Scientist: The target is NADPH-dependent FMN reductase from Thermococcus.

Target sequence: MKVKIILGTGREGRESERVARYLLRKAKERFDAELIDVRDYKLCHTHRWKVPPEVEDYRRKIIEADALIIVAPEYNGGFPGELKVLLDTLFEEYEGLPVGIVTVSSVTGGARLLQELKLLATNYRMLPVSWVLFYNVGELFEGDELKGEKYRERVERFFERLEKYAKALKPIKDEVRRELR

Starting binder: GKYEKKAIKMIHKVIDKYNEHSFGLGVTDAELIRETKEAIEYALKHGFYNYADQLYYILIDVIQIAEARN

Computed backbone of the complex, before any changes:
């Protein structure tokens, strides 16, 4: 199962990076997992007709994915602008992909972001099937490990649900891939 | 202050229960709805409107789930 984890913020000091890298490490124990860092794509506006060469790499990664995970902080009640710019480089390539959503907040945010991302994902014809909200991100870790067995168990259940849907949706995703070429 | 600290603790308790509820881990629809409403009421009473707004998005989601089950 090929899982792509999108780190949905390019901000300096991005607290979501620790969460995304933890999820990548744990996902690699179970799946063929890869990080897609929005910072690597240096996009400053929406591209629709003349997509930069680096987006071809992103397109290839999305086409081969069996599932997506989006890790993002809540900025002013929504998702980061750089996440939206990257996501908007594609459309048909997302169809049939189950998506897990992980929200990251320094104190109490993430619930509005979750609903905004669910709504956005369904417009791309992704399926939002699994989610976890993290608060107090500066206190989540001891070294490289999530504090508390409950938090680790939530991550395992998050992956389990995402995997079940990815297996069920694979025939639909394989049909979509054939139509893109 | 102490009012804001309590509001934050209530929000964290609700978020923890929301996460557990999403995976079917012993948090009922009714329990989560009740506790989310209580946290909203506390936040509004003390003028923490941004906290009440966050909690409202949890409440709406759980109400929709509860209605789908009935």
């Amino acid at each position: 199962m090929k899982v792509k984890i999108i780190l949905g913020t390019g901000r300096e000091g991005r607290e979501s990076e620790r969460v995304a890298r933890y999820l990548l490490r744990k996902a690699k124990e179970r799946f063929d997992a890869e990080l897609i860092d929005v910072r690597d794509y240096k996009l400053c506006h929406t591209h629709r007709w003349k997509v930069p060469p680096e987006v071809e790499d992103y397109r290839r990664k999305i086409i081969e994915a069996d599932a997506l995970i989006i890790v993002a902080p809540e900025y002013n009640g929504g998702f980061p602008g750089e996440l939206k710019v990257l996501l908007d480089t594609l459309f048909e390539e997302y169809e049939g992909l189950p998506v897990g959503i992980v929200t990251v907040s320094s104190v109490t945010g993430g619930a509005r972001l979750l609903q905004e991302l669910k709504l956005l994902a369904t417009n791309y014809r992704m399926l939002p099937v699994s989610w976890v909200l993290f608060y107090n991100v500066g206190e989540l870790f001891e070294g490289d490990e999530l504090k508390g067995e409950k938090y680790r168990e939530r991550v395992e259940r998050f992956f389990e649900r995402l995997e079940k849907y990815a297996k069920a949706l694979k025939p639909i995703k394989d049909e979509v891939r054939r139509e893109l070429r | 202050g102490k009012y804001e600290k309590k509001a934050i603790k209530m929000i964290h308790k609700v978020i923890d229960k929301y996460n557990e509820h999403s995976f079917g881990l012993g948090v009922t629809d009714a329990e989560l709805i009740r506790e989310t409403k209580e946290a909203i009421e506390y936040a509004l009473k003390h003028g923490f409107y941004n906290y009440a707004d966050q909690l409202y998005y949890i409440l709406i989601d759980v109400i929709q789930i509860a209605e789908a089950r009935n």

Colleague: Every structure and outcome here is a computed prediction, with nothing measured in a lab.

Scientist: Does H12F weaken or strengthen the binder's predicted grip?

Colleague: Neither, it is essentially unchanged. In the binder's first helix, H12 hydrogen-bonds to the backbone of target V107 and rests against Y135. Phenylalanine gives up that bond but touches target T108, Y135 and N136, which may compensate. The starting design remains the template.

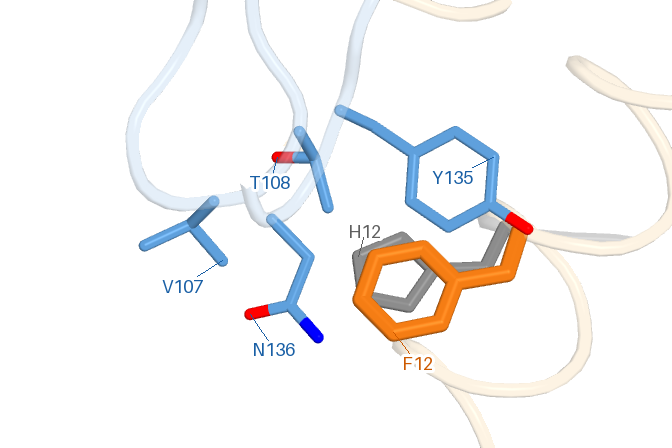
Close-up of H12F near target V107, T108, Y135 and N136, with the old side chain gray, the new one orange and target residues blue. The close-ups each come from a single predicted structure, whose polar contacts are dashed; a bond that most other predictions lack is treated as absent in the text.

Scientist: Is the I8K and Y51F variant predicted to bind less or more avidly than the template?

Colleague: About equally. In the first helix, lysine keeps isoleucine's contact with target V107 but loses T108. In the third, phenylalanine lies against both, where tyrosine only grazes T108. These effects could cancel, or both could be small. Neither substitution is kept.

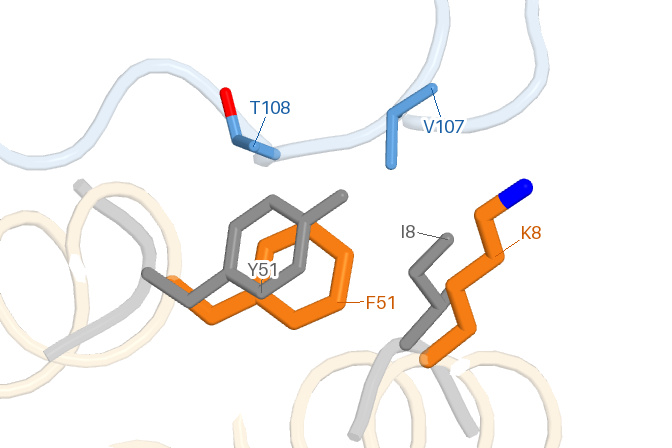
Close-up of I8K and Y51F with target V107 and T108.

Scientist: Does I11Q reduce the predicted affinity?

Colleague: No, it leaves it about as is. Binder I11 makes a nonpolar contact with target T108, while glutamine hydrogen-bonds to that residue's backbone. The exchange seems even, and the template stays.

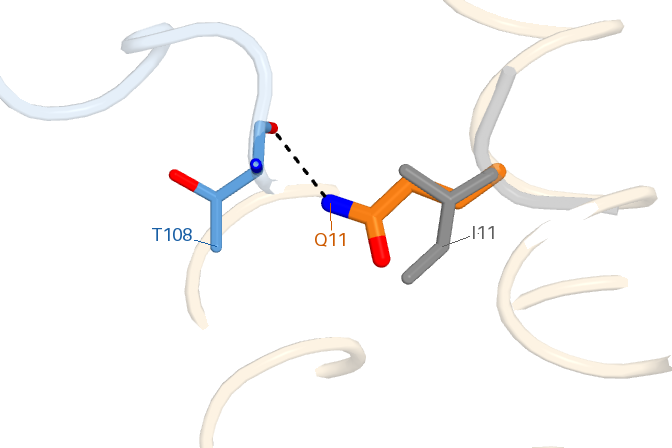
Close-up of I11Q with target T108.

Scientist: Y57Q: keep or toss, binding-wise?

Colleague: Either, as predicted binding hardly moves, so the template retains tyrosine. From the binder's third helix, both side chains reach target A111, R112 and Q115. An aromatic ring appears unnecessary there.

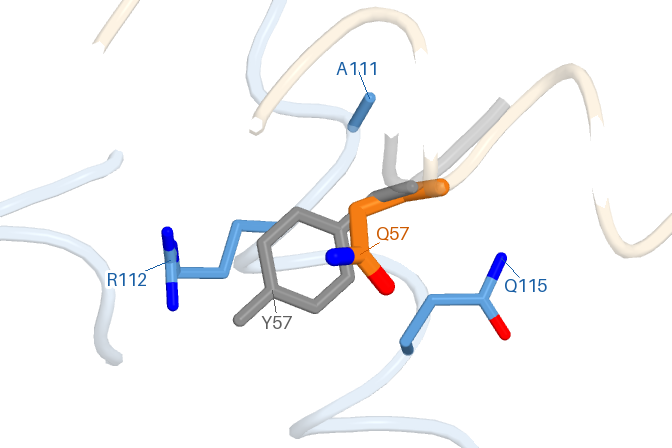
Close-up of Y57Q with target A111, R112 and Q115.

Scientist: Does I11L loosen or tighten the modelled grip?

Colleague: It tightens it, and I11L enters the template. Leucine touches target T108 just as isoleucine does, so the local contact doesn't explain the gain. Elsewhere, salt bridges appear from binder E20 to target R157 and from binder D53 to target R112. Perhaps the different branching lets the helices settle differently.

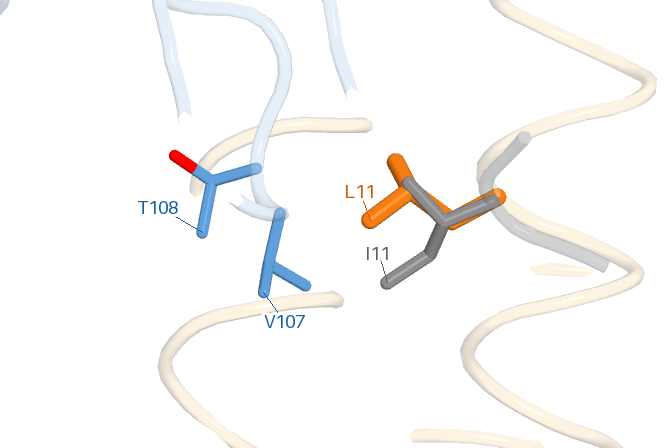
Close-up of I11L with target V107 and T108.

Scientist: With D16N and I58L together, is binding expected to be less or more avid?

Colleague: Less avid, so both are dropped. Binder D16, in the first helix, forms salt bridges with target K150 and R154. Neutral asparagine hydrogen-bonds to target Y135 and R154 but cannot pair charges, and binder E20 also loses its bridge to R157. At binder position 58, either side chain contacts target A111. The lost charge is a plausible cause, though this round cannot separate the substitutions.

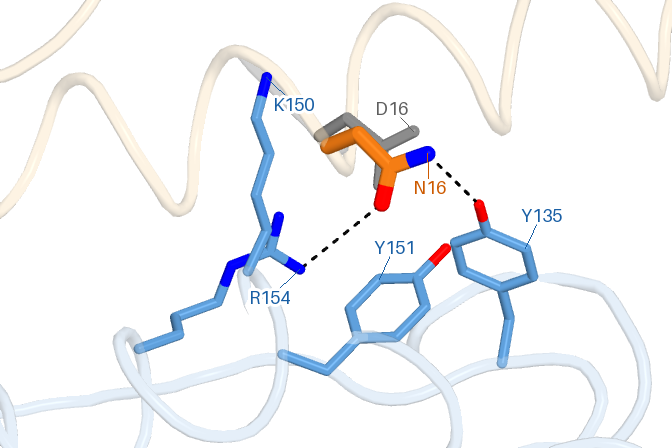
Close-up of D16N with target Y135, K150, Y151 and R154.

Scientist: Does Y57R lower the computed affinity?

Colleague: No, it stays much the same, and the template stands. Arginine preserves tyrosine's contacts with target A111, R112 and Q115. It brings a positive charge near R112, but also gains a backbone hydrogen bond with Q115. As with glutamine, the position looks tolerant.

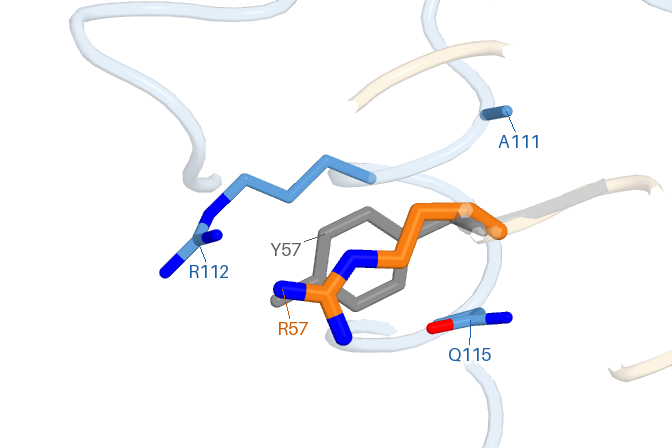
Close-up of Y57R with target A111, R112 and Q115.

Scientist: On binding, is S22Q one to keep or toss?

Colleague: Keep; predicted binding improves, and it joins the template. Near the end of the binder's first helix, S22 touches target W131 and hydrogen-bonds through its backbone to R161. Glutamine retains both and adds hydrogen bonds to target S130 and the backbone of W131. Its longer side chain probably delivers an amide to strand partners beyond serine's reach.

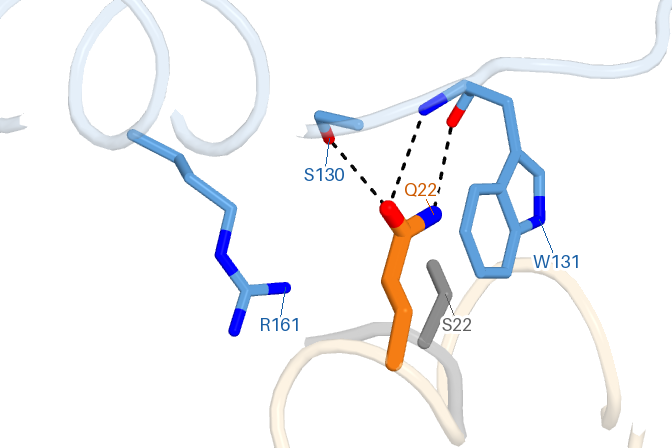
Close-up of S22Q with target S130, W131 and R161.

Scientist: Does Q54T weaken or strengthen the predicted hold?

Colleague: Neither, so glutamine stays. From the binder's third helix, Q54 hydrogen-bonds to target E74 and the backbones of G110 and A111. The shorter threonine merely brushes target T108, A111 and R112. New contacts from binder Y51 to target V107 and binder D61 to target Q115 may offset this, or those bonds may be worth little.

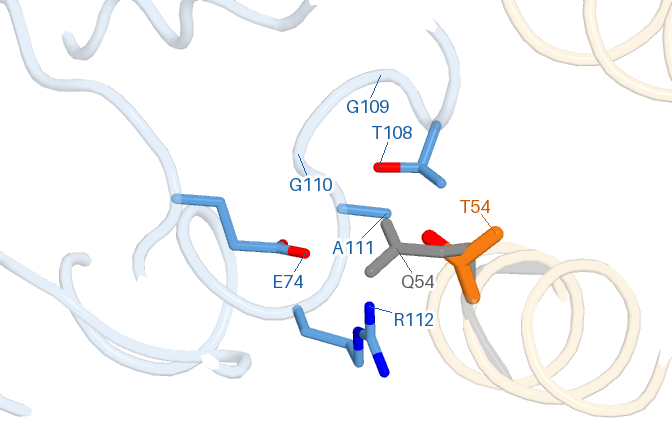
Close-up of Q54T with target E74, T108, G109, G110, A111 and R112.

Scientist: Does the variant with N19F and I60K bind less or more avidly in the prediction?

Colleague: More avidly, and both pass into the template. In the first helix, N19 hydrogen-bonds to the backbone of target L133 and touches R154. Phenylalanine forfeits the bond but nestles against target W131, R154 and R157, and a ring suits both tryptophan and arginine neighbors. Binder position 60 has no consistent target contact before or after. That points toward F19, although neither substitution is isolated here.

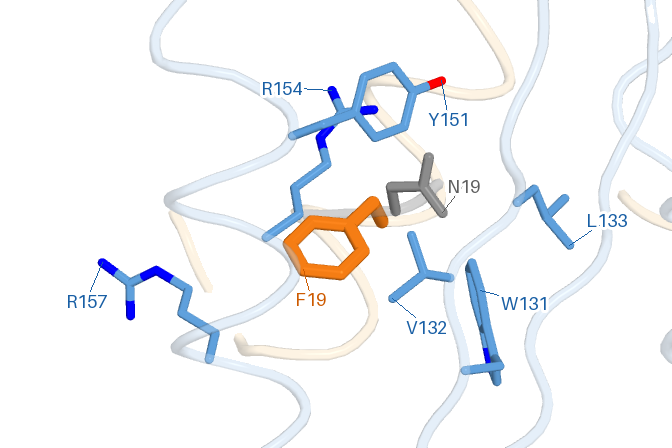
Close-up of N19F with target W131, V132, L133, Y151, R154 and R157.

Scientist: Does F19L reduce the expected affinity?

Colleague: Yes, it does, so F19 stays. Leucine still meets target W131 and R154 and adds V132 and L133, but loses R157. Binder Y18 also loses touch with target W131 and L133. Being hydrophobic seems insufficient here; the broad, flat ring may both fit better and support its neighbor.

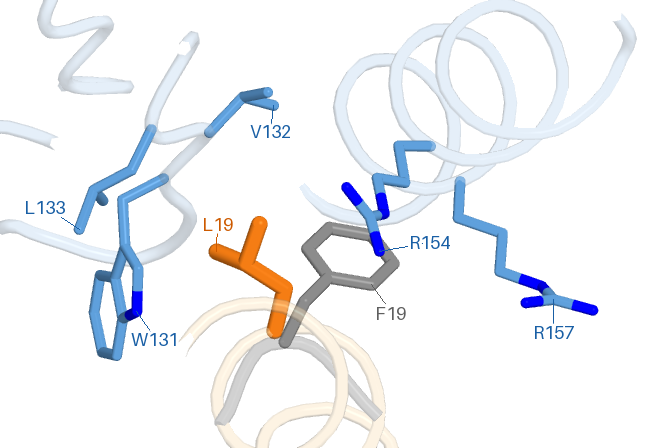
Close-up of F19L with target W131, V132, L133, R154 and R157.

Scientist: Q54D: keep or toss?

Colleague: Toss; predicted binding worsens. Aspartate replaces glutamine's hydrogen bonds with a bond to target T108 and puts a negative charge near target E74. Since threonine loses the original bonds without penalty, repulsion is the likelier explanation.

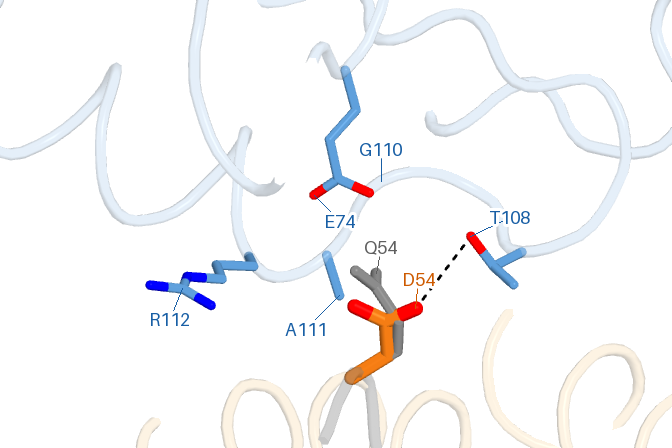
Close-up of Q54D with target E74, T108, G110, A111 and R112.

Scientist: What do H12M and Y18F together do to the modelled grip?

Colleague: They weaken it greatly, and neither is kept. Methionine loses histidine's bond to the target V107 backbone, while touching T108, Y135 and N136. At position 18 in the same helix, the ring still lies against target L114, W131 and L133, but without the hydroxyl the bond to Q115 disappears. Binder F19 also loses target W131. The earlier tolerance of H12F casts suspicion on the missing hydroxyl, but methionine is no ring, so either substitution or both could be responsible.

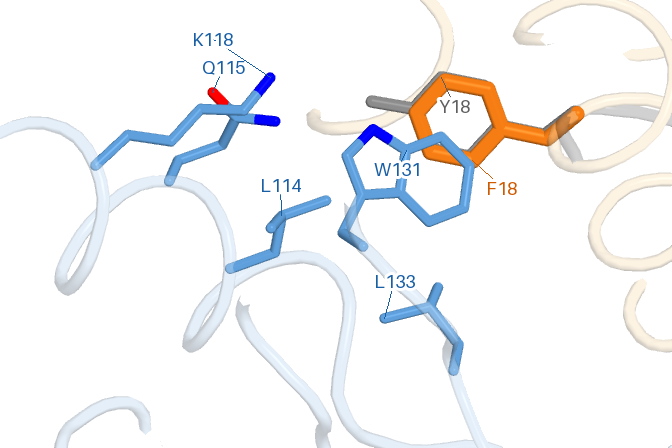
Close-up of Y18F with target L114, Q115, K118, W131 and L133.

Scientist: Is the I58S variant expected to bind less or more avidly than the template?

Colleague: Less avidly, so isoleucine remains. In the binder's third helix, I58 sits against target A111, which the small, polar serine scarcely reaches. Binder Y18 also loses contact with target L114. Nonpolar bulk probably helps hold this patch together.

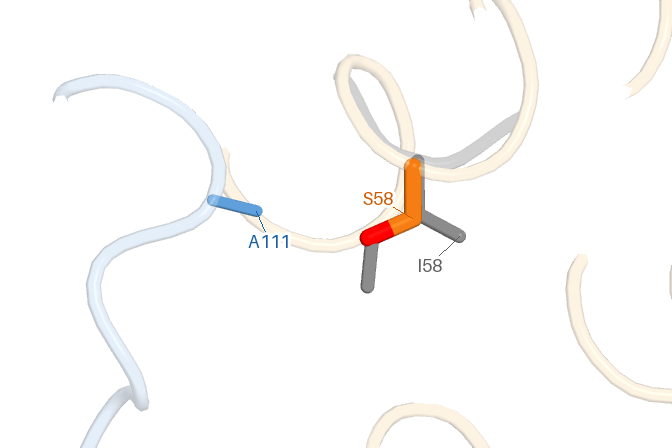
Close-up of I58S with target A111.

Scientist: Does H12R reduce the predicted affinity?

Colleague: Yes, and it is discarded. Arginine retains the bond to the target V107 backbone and the Y135 contact, and adds N136, while binder Q54 loses its bond to the target G110 backbone. The local contacts don't explain the decline. Given that phenylalanine is tolerated, a compact ring may suit this spot better than a long, charged chain.

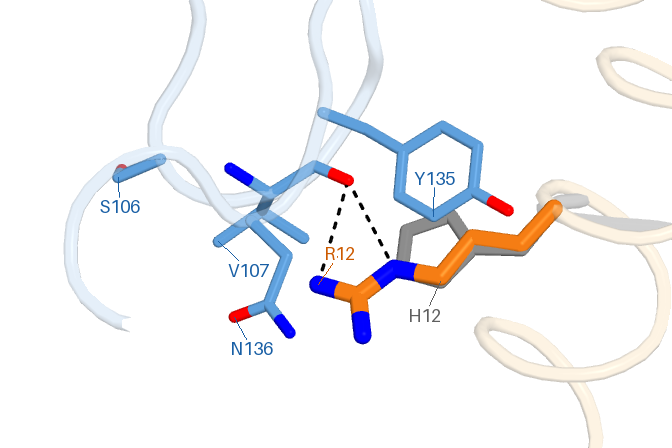
Close-up of H12R with target S106, V107, Y135 and N136.

Scientist: Which design comes out best overall?

Colleague: The template carrying I11L, N19F, S22Q and I60K. It is predicted to bind far better than the start, with a confidently modelled interface.

Final sequence: GKYEKKAIKMLHKVIDKYFEHQFGLGVTDAELIRETKEAIEYALKHGFYNYADQLYYILKDVIQIAEARN

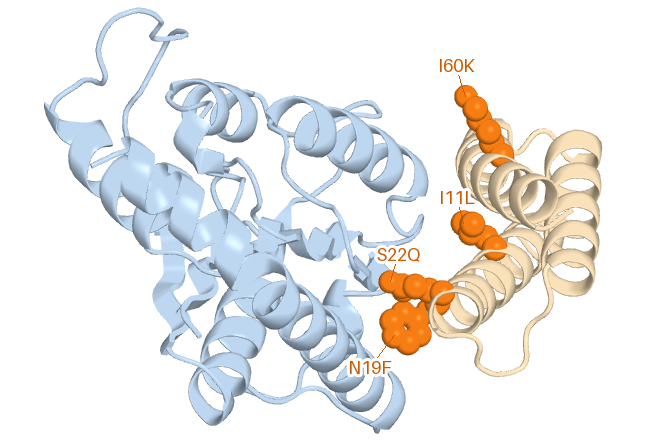
The whole final complex, with the target pale blue, the binder pale orange and side chains that differ from the start shown as orange spheres.

Scientist: So what does this target want from a binder?

Colleague: Along the binder's first helix, the predictions favor leucine at 11 beside target T108, histidine or phenylalanine at 12 beside Y135, an aromatic ring at 19 among W131, R154 and R157, and glutamine at 22 reaching S130 and W131. They also lean toward keeping binder D16 for target K150 and R154, and binder Y18 for target Q115, though that evidence comes from paired substitutions.

In the third helix, they favor isoleucine at 58 against target A111 and a neutral polar residue at 54, while 57 accepts varied long side chains. They argue against arginine at 12, leucine at 19, serine at 58 and a negative charge at 54 next to target E74.